A leucine near the C-terminus of an RNA polymerase sigma-70 factor, from an unclassified Fulvivirgaceae bacterium, sits amid side chains from the first and third helices of an 82-residue minibinder. It belongs to a strongly hydrophobic helix of this target, flanked at the interface by polar and charged residues.

Target: MTKETRHIKEFQLLLKVRRGDEKAFETLFDIYKDKVYAFSYKMLKSKDLADDITIEVFIKIWKNRASIQSGLAFQAYVFRITKNHIINFLNKASLDIKVQKQLATAANYYRSSTEEEIIYNDYLTLAEQAICQMPRQRRLVFRLKNEKGMSYEQIAAHLGVSKNTVKSHLTAATSHMRSIFNMYSDKTAMLMVLLFNDLFF

Starting binder: MNKSEKLKKILELSSLLVQIIFGGDENSSPDLQKLVEKFFEINSKLQNQYKKGDSEDGIDPEDFEEFKELMKELFEEYLKRL

Predicted structure:
Amino acid sequence: MTKETRHIKEFQLLLKVRRGDEKAFETLFDIYKDKVYAFSYKMLKSKDLADDITIEVFIKIWKNRASIQSGLAFQAYVFRITKNHIINFLNKASLDIKVQKQLATAANYYRSSTEEEIIYNDYLTLAEQAICQMPRQRRLVFRLKNEKGMSYEQIAAHLGVSKNTVKSHLTAATSHMRSIFNMYSDKTAMLMVLLFNDLFF
Amino acid sequence: MNKSEKLKKILELSSLLVQIIFGGDENSSPDLQKLVEKFFEINSKLQNQYKKGDSEDGIDPEDFEEFKELMKELFEEYLKRL
Repeated sequence: MTKETRHIKEFQLLLKVRRGDEKAFETLFDIYKDKVYAFSYKMLKSKDLADDITIEVFIKIWKNRASIQSGLAFQAYVFRITKNHIINFLNKASLDIKVQKQLATAANYYRSSTEEEIIYNDYLTLAEQAICQMPRQRRLVFRLKNEKGMSYEQIAAHLGVSKNTVKSHLTAATSHMRSIFNMYSDKTAMLMVLLFNDLFF
Repeated sequence: MNKSEKLKKILELSSLLVQIIFGGDENSSPDLQKLVEKFFEINSKLQNQYKKGDSEDGIDPEDFEEFKELMKELFEEYLKRL
């Protein structure tokens, strides 16, 4: 079966779902449920929370069914909803003791995940490659700031340059890093979630 | 990954992420700018403590609690941008 054939079948399915066809919605649920669950479980490390997220995602899809856009945009829509529900749960966890206990239990169960280590190492490796692409003085300023913990004043004194020169290099270094790392990407959001989980659970 | 190695990566990753997400944003509120400046101050202090002790044993618990509180506030600010 080709990607074009799957796209056509999904398009027809979404038209039926927009009109309130419950059987079409069951088929849509079956297509995406495992992907939504797997993504949620990877982020939250809890079967109970991943089940809850999966249910909430599809409840929202059904409620908003009249506004569903078809085709390639729909898969992106499903994962955007999923990501937003996960992030909302994590933000709520900082304020709700019951949710914090559920996340702490899940964190204890998967505390030493090899997958987490791979994610951290991949990001750090890419960051190192990006830093090595910088001109020498820009790279030095960035490393003194982020690896040796020096302030603008300390870096300026250390290198024998003005504070404005240090600021200019750091601004350029940050722009370079942003050209490689998208702060709104799913990868960046997942890493922020993992850091938060490691610090608080 | 052992506990000490994980802490080192957390300090490095958080520094990189906060710089990428929040660094040099002159349009952010003065309160957020102060929060980001304080984060880098505490993160750098912890990285120096880690290097000096060559492990998590060198970490001042009070500084680490402040780092955690700053990370929580910045995480909440990040969620607002999504």

All structures here, and every verdict on whether binding rises, falls or holds, are computed rather than measured. Each mutant is made from, and compared with, the best binder so far, called the template.

## Position 71

Met71→Phe scores above the starting binder and becomes the template. In helix 3, methionine touches only target Leu199, whereas phenylalanine also reaches Met192, Leu195 and Phe196. The broad ring probably covers this hydrophobic face more completely.

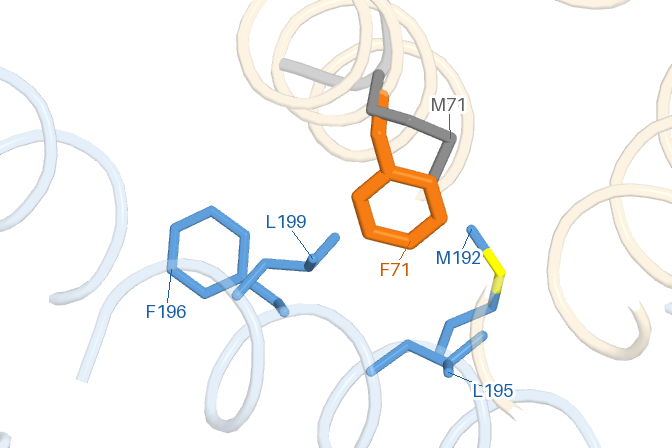
Met71→Phe, with the old side chain gray, the new one orange, and target Met192, Leu195, Phe196 and Leu199 blue. Here and below, any dashes link polar atoms that lie close in one sampled model; the text follows the consensus of the predictions, so the two can differ.

## Positions 26 and 67

Glu26→Asp with Phe67→Leu is predicted to be tolerated, and the template stays. The shorter loop acid keeps its salt bridge to target Lys167. In helix 3, leucine only grazes target Leu199, suggesting that the ring's fuller contact is dispensable.

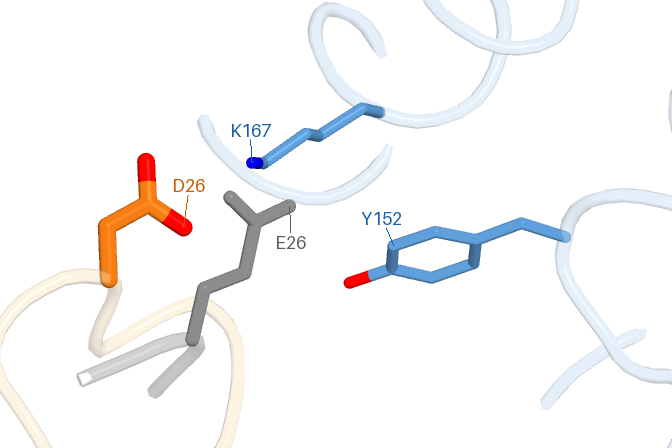
Glu26→Asp beside target Tyr152 and Lys167.

## Positions 23 and 79

With Gly23→Lys and Leu79→Phe, predicted binding is weaker, and neither is kept. The loop lysine retains a backbone hydrogen bond to target Arg178 and touches Leu170, but brings positive charge near Lys145. Residue 79 extends from target Ile87 to Met43, Ala189, Met192 and Val193. Repulsion, lost glycine flexibility or crowding by the ring could each be responsible.

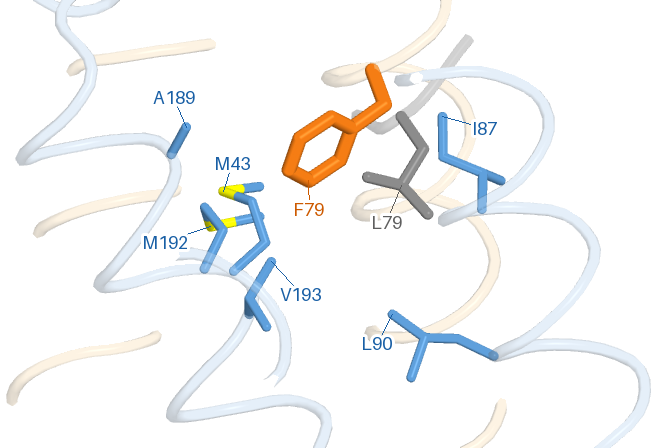
Leu79→Phe among target Met43, Ile87, Ala189, Met192 and Val193.

## Position 17

Leu17→Met scores level with the template and is not adopted. This helix 1 residue keeps target Leu191 and Met192 while trading Tyr123 for Thr188, apparently an even exchange.

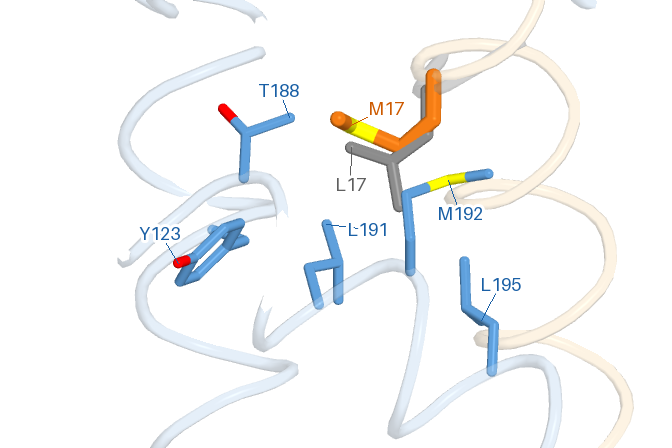
Leu17→Met near target Tyr123, Thr188, Leu191 and Met192.

## Positions 21 and 22

Ile21→Arg with Phe22→His is predicted to be severely damaging and is discarded. Isoleucine nestles against target Met183, Thr188 and Met192; arginine finds no lasting partner, and binder Tyr78 loses its hydrogen bonds to the target backbone. Either ring at 22 merely brushes target Arg178. Charge probably suits this largely nonpolar patch poorly, though histidine may share the blame.

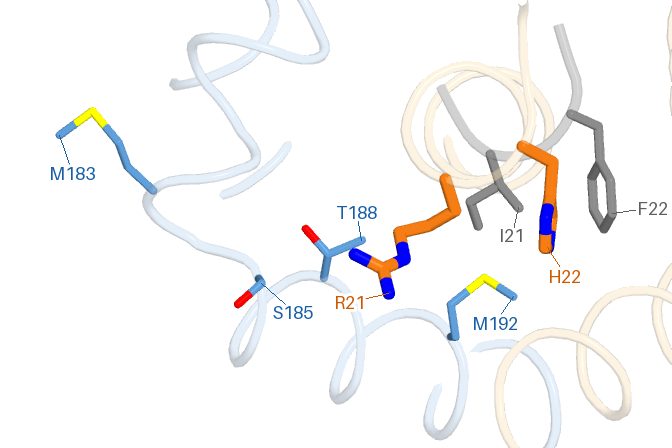
Ile21→Arg and Phe22→His with target Met183, Ser185, Thr188 and Met192.

## Position 80

Lys80→Asp leaves predicted binding about the same, so the template stands. Neither side chain at this helix 3 position steadily engages the target, which may explain why charge reversal is tolerated.

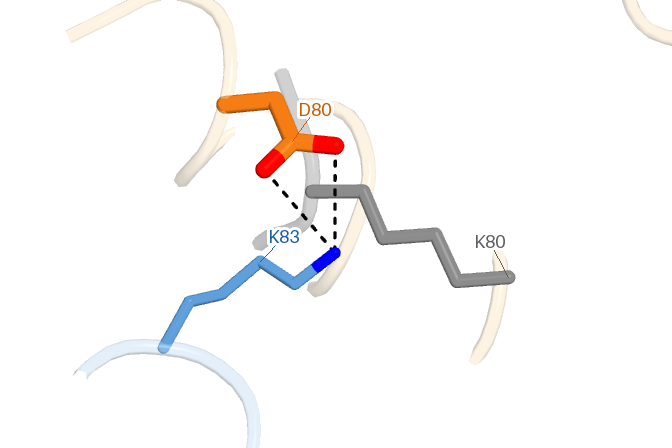
Lys80→Asp with target Lys83.

## Position 40

Phe40→Tyr is predicted to be tolerated but is not carried forward. Both rings lie against target Lys145 from helix 2, and the added hydroxyl gains no interaction.

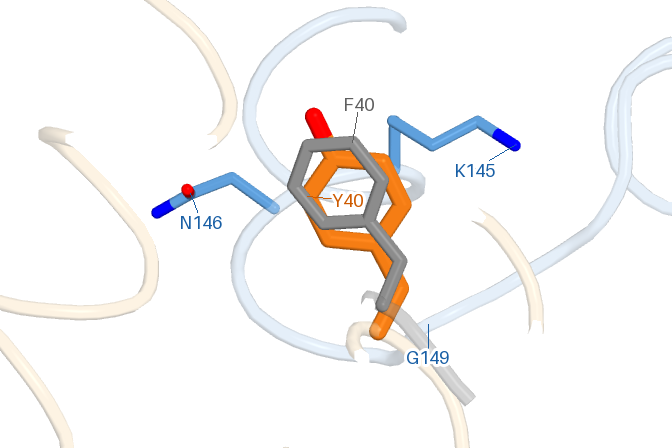
Phe40→Tyr beside target Lys145, Asn146 and Gly149.

## Position 22

Phe22→Ala scores below the template and is dropped. Both residues scarcely reach target Arg178, so direct contacts do not explain the loss. Packing shifts at binder Leu17 and Phe75, hinting that the ring supports the binder's own shape.

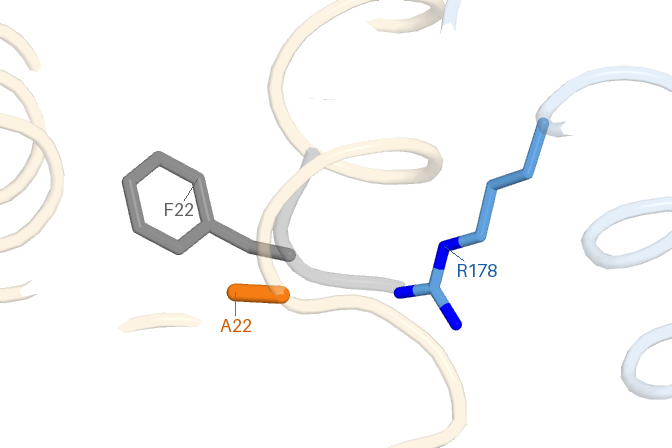
Phe22→Ala with target Arg178.

## Positions 15 and 72

Ser15→Pro with Lys72→Ala is predicted to be advantageous, and both enter the template. In helix 1, proline replaces hydrogen bonds to target Asn146 with packing. In helix 3, lysine's contact with target Phe200 gives way to alanine's with target Leu72 and Phe196, while binder Glu73 gains a salt bridge to target Lys3. A small side chain may let helix 3 settle differently, but neither mutation is tested alone.

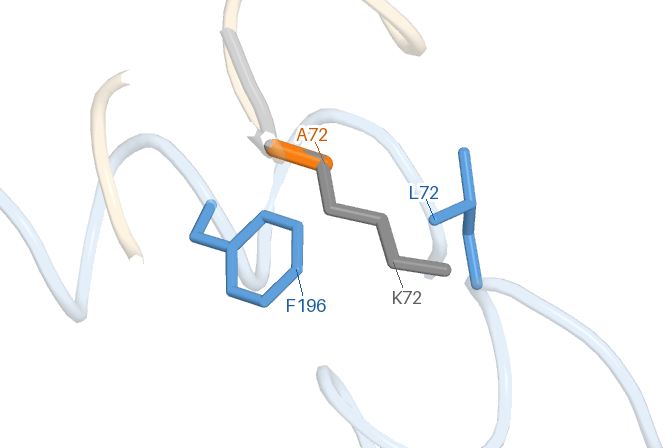
Lys72→Ala near target Leu72 and Phe196, with the old binder superimposed on the new pose.

## Position 72

After Ala72→Ile, predicted binding is weaker, so alanine stays. Isoleucine keeps target Phe196 but exchanges target Leu72 for Phe200, and binder Glu76 loses its salt bridge to target Arg6. The added bulk plausibly disturbs the seating of helix 3.

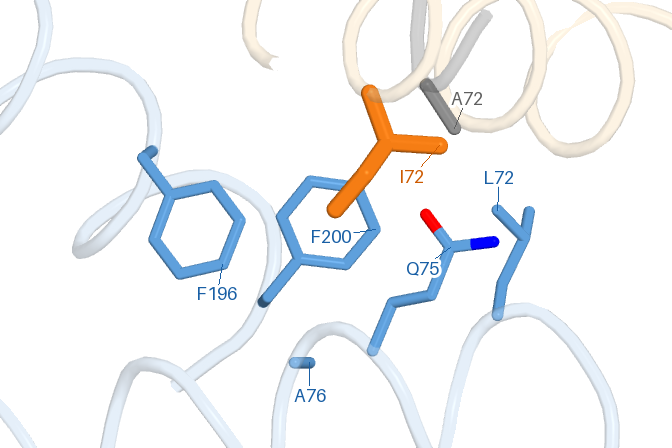
Ala72→Ile among target Leu72, Gln75, Phe196 and Phe200.

## Positions 37 and 76

Glu37→Arg with Glu76→Asp scores alongside the template, which is retained. Arginine forfeits helix 2's salt bridge to target Lys145, while aspartate in helix 3 keeps the bridge to target Lys35 but loses Arg6. These lost ion pairs seem to contribute little.

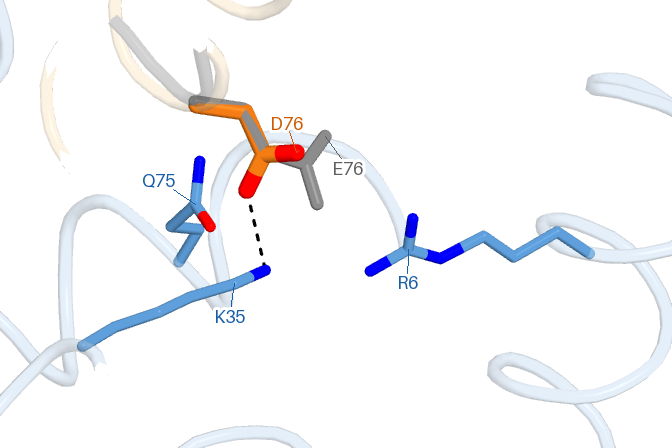
Glu76→Asp with target Arg6, Lys35 and Gln75.

## Positions 72 and 78

Ala72→Lys with Tyr78→Glu scores far below the template and is rejected. Lysine leaves target Leu72 and Phe196 for Ser94 and Phe200. Tyrosine, also in helix 3, hydrogen-bonds to the backbone of target Met183 and Ala189 and rests against Thr188, Ala189 and Met192; glutamate keeps only Met192. Added bulk at 72 and a charge replacing the ring may both contribute.

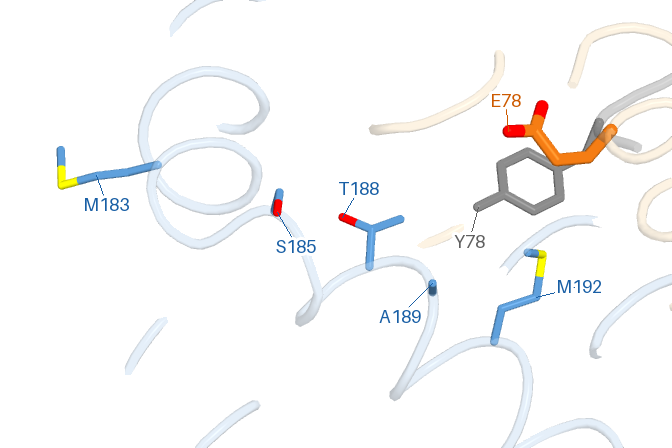
Tyr78→Glu among target Met183, Thr188, Ala189 and Met192.

## Position 72 again

Ala72→Val is predicted to be damaging and is not kept. Valine touches target Phe200 instead of target Leu72 and Phe196. As with isoleucine, a branched side chain appears too large for the fit that alanine allows.

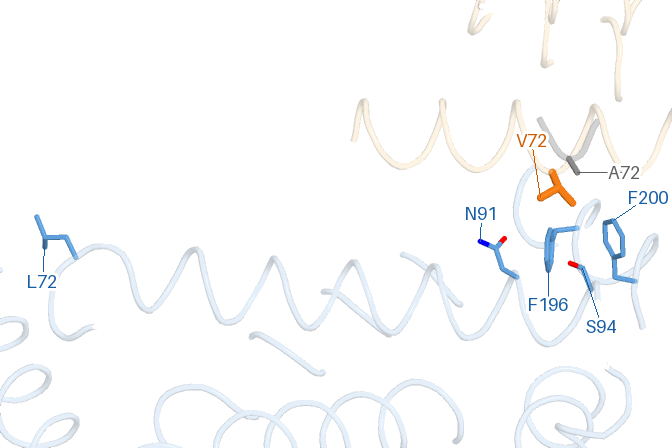
Ala72→Val near target Leu72, Phe196 and Phe200.

## Positions 71 and 78

With Phe71→Tyr and Tyr78→Phe, predicted binding holds steady and the template is unchanged. Binder Tyr71 preserves the ring's packing and adds a hydrogen bond to the backbone of target Met192. Binder Phe78 loses the hydroxyl's bonds but still covers target Ala189 and Met192. The rings probably matter more than the hydroxyls, although opposing effects could cancel.

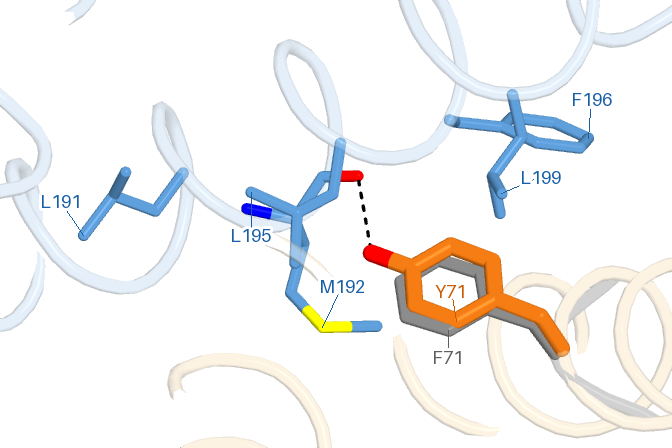
Phe71→Tyr with target Met192, Leu195, Phe196 and Leu199.

## Positions 4 and 76

Ser4→Asp with Glu76→Asp is predicted to be tolerated, without displacing the template. Residue 4, in helix 1, has no persistent target contact in either form. Binder Asp76 again pairs with target Lys35 alone, further suggesting that the Arg6 bridge is optional.

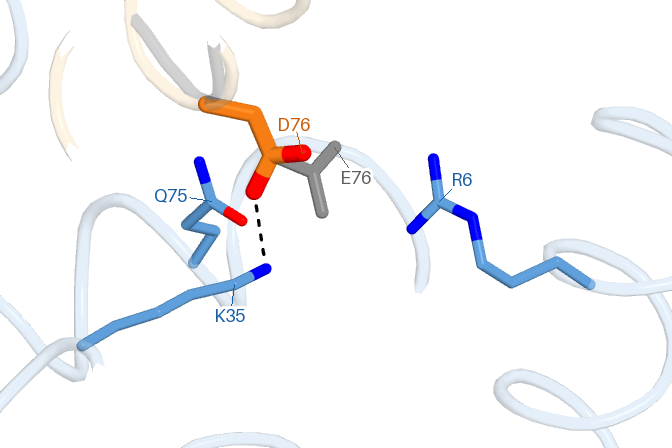
Glu76→Asp beside target Arg6, Lys35 and Gln75.

## Position 78

Tyr78→Trp scores on a par with the template, so tyrosine remains. Tryptophan gives up the hydrogen bonds to the target backbone yet lies against Ala189, Met192 and Val193. Aromatic packing seems sufficient here.

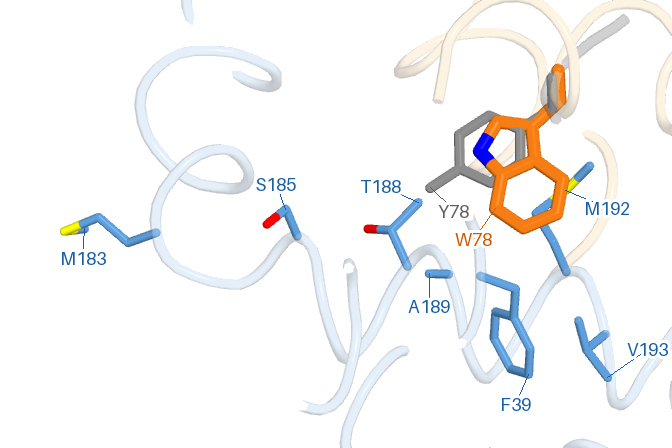
Tyr78→Trp among target Met183, Ala189, Met192 and Val193.

## Positions 37 and 44

Glu37→Gln with Ser44→Thr makes little difference to predicted binding and is not adopted. Glutamine replaces the salt bridge to target Lys145 with a hydrogen bond and also reaches Gly149 and Ser151. Threonine still touches target Lys148 but shifts its hydrogen bond from that residue's backbone to Gly149's. Helix 2 appears to accept several polar arrangements.

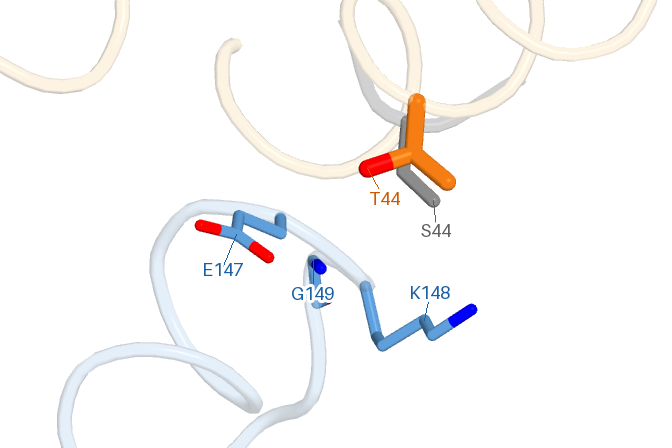
Ser44→Thr beside target Glu147, Lys148 and Gly149.

## Positions 13 and 19

For Leu13→Phe with Gln19→Thr, both in helix 1, predicted binding is weaker, and the template stays. Phenylalanine keeps target Tyr120, Tyr123 and Leu124 but loses Leu191 and Leu195. Threonine hydrogen-bonds to target Asn146 instead of Thr174. Leucine may bridge the two target helices better, though the shorter reach at 19 could also matter.

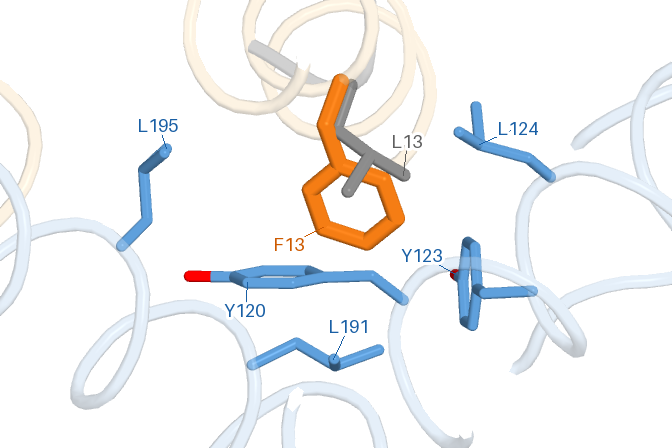
Leu13→Phe among target Tyr120, Tyr123, Leu124, Leu191 and Leu195.

## The resulting binder

The best design carries Ser15→Pro, Met71→Phe and Lys72→Ala. It scores far above the starting binder, and its interface is predicted with confidence.

Final binder: MNKSEKLKKILELSPLLVQIIFGGDENSSPDLQKLVEKFFEINSKLQNQYKKGDSEDGIDPEDFEEFKELFAELFEEYLKRL

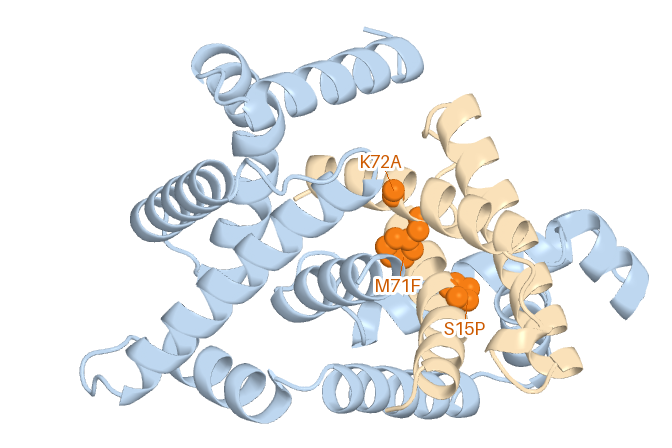
The final complex, with the target pale blue, the binder pale orange and the mutated side chains as orange spheres.

## What this target wants

The predictions favor hydrophobic coverage of target Leu191, Met192, Leu195, Phe196 and Leu199. Binder helix 1 supplies aliphatic side chains at 10, 13, 17 and 21, with Ile20 against target Met177 and Phe181. Helix 3 supplies aromatic rings at 71, 75 and 78. Phenylalanine at 71 is the only gain traced to a single mutation, while 78 accepts different rings. At binder position 72, alanine, introduced together with Pro15, is preferred to valine or isoleucine.

Polar positions are more forgiving: mutants altered at binder residues 4, 26, 37, 44, 76 and 80 preserve predicted binding, even when salt bridges are lost.

The predictions argue against enlarging binder Ala72 or removing the ring of Phe22, despite its slight target contact. Less certainly, because these mutations come in pairs, they disfavor charge at binder positions 21 and 78, Lys23 with Phe79, and Phe13 with Thr19.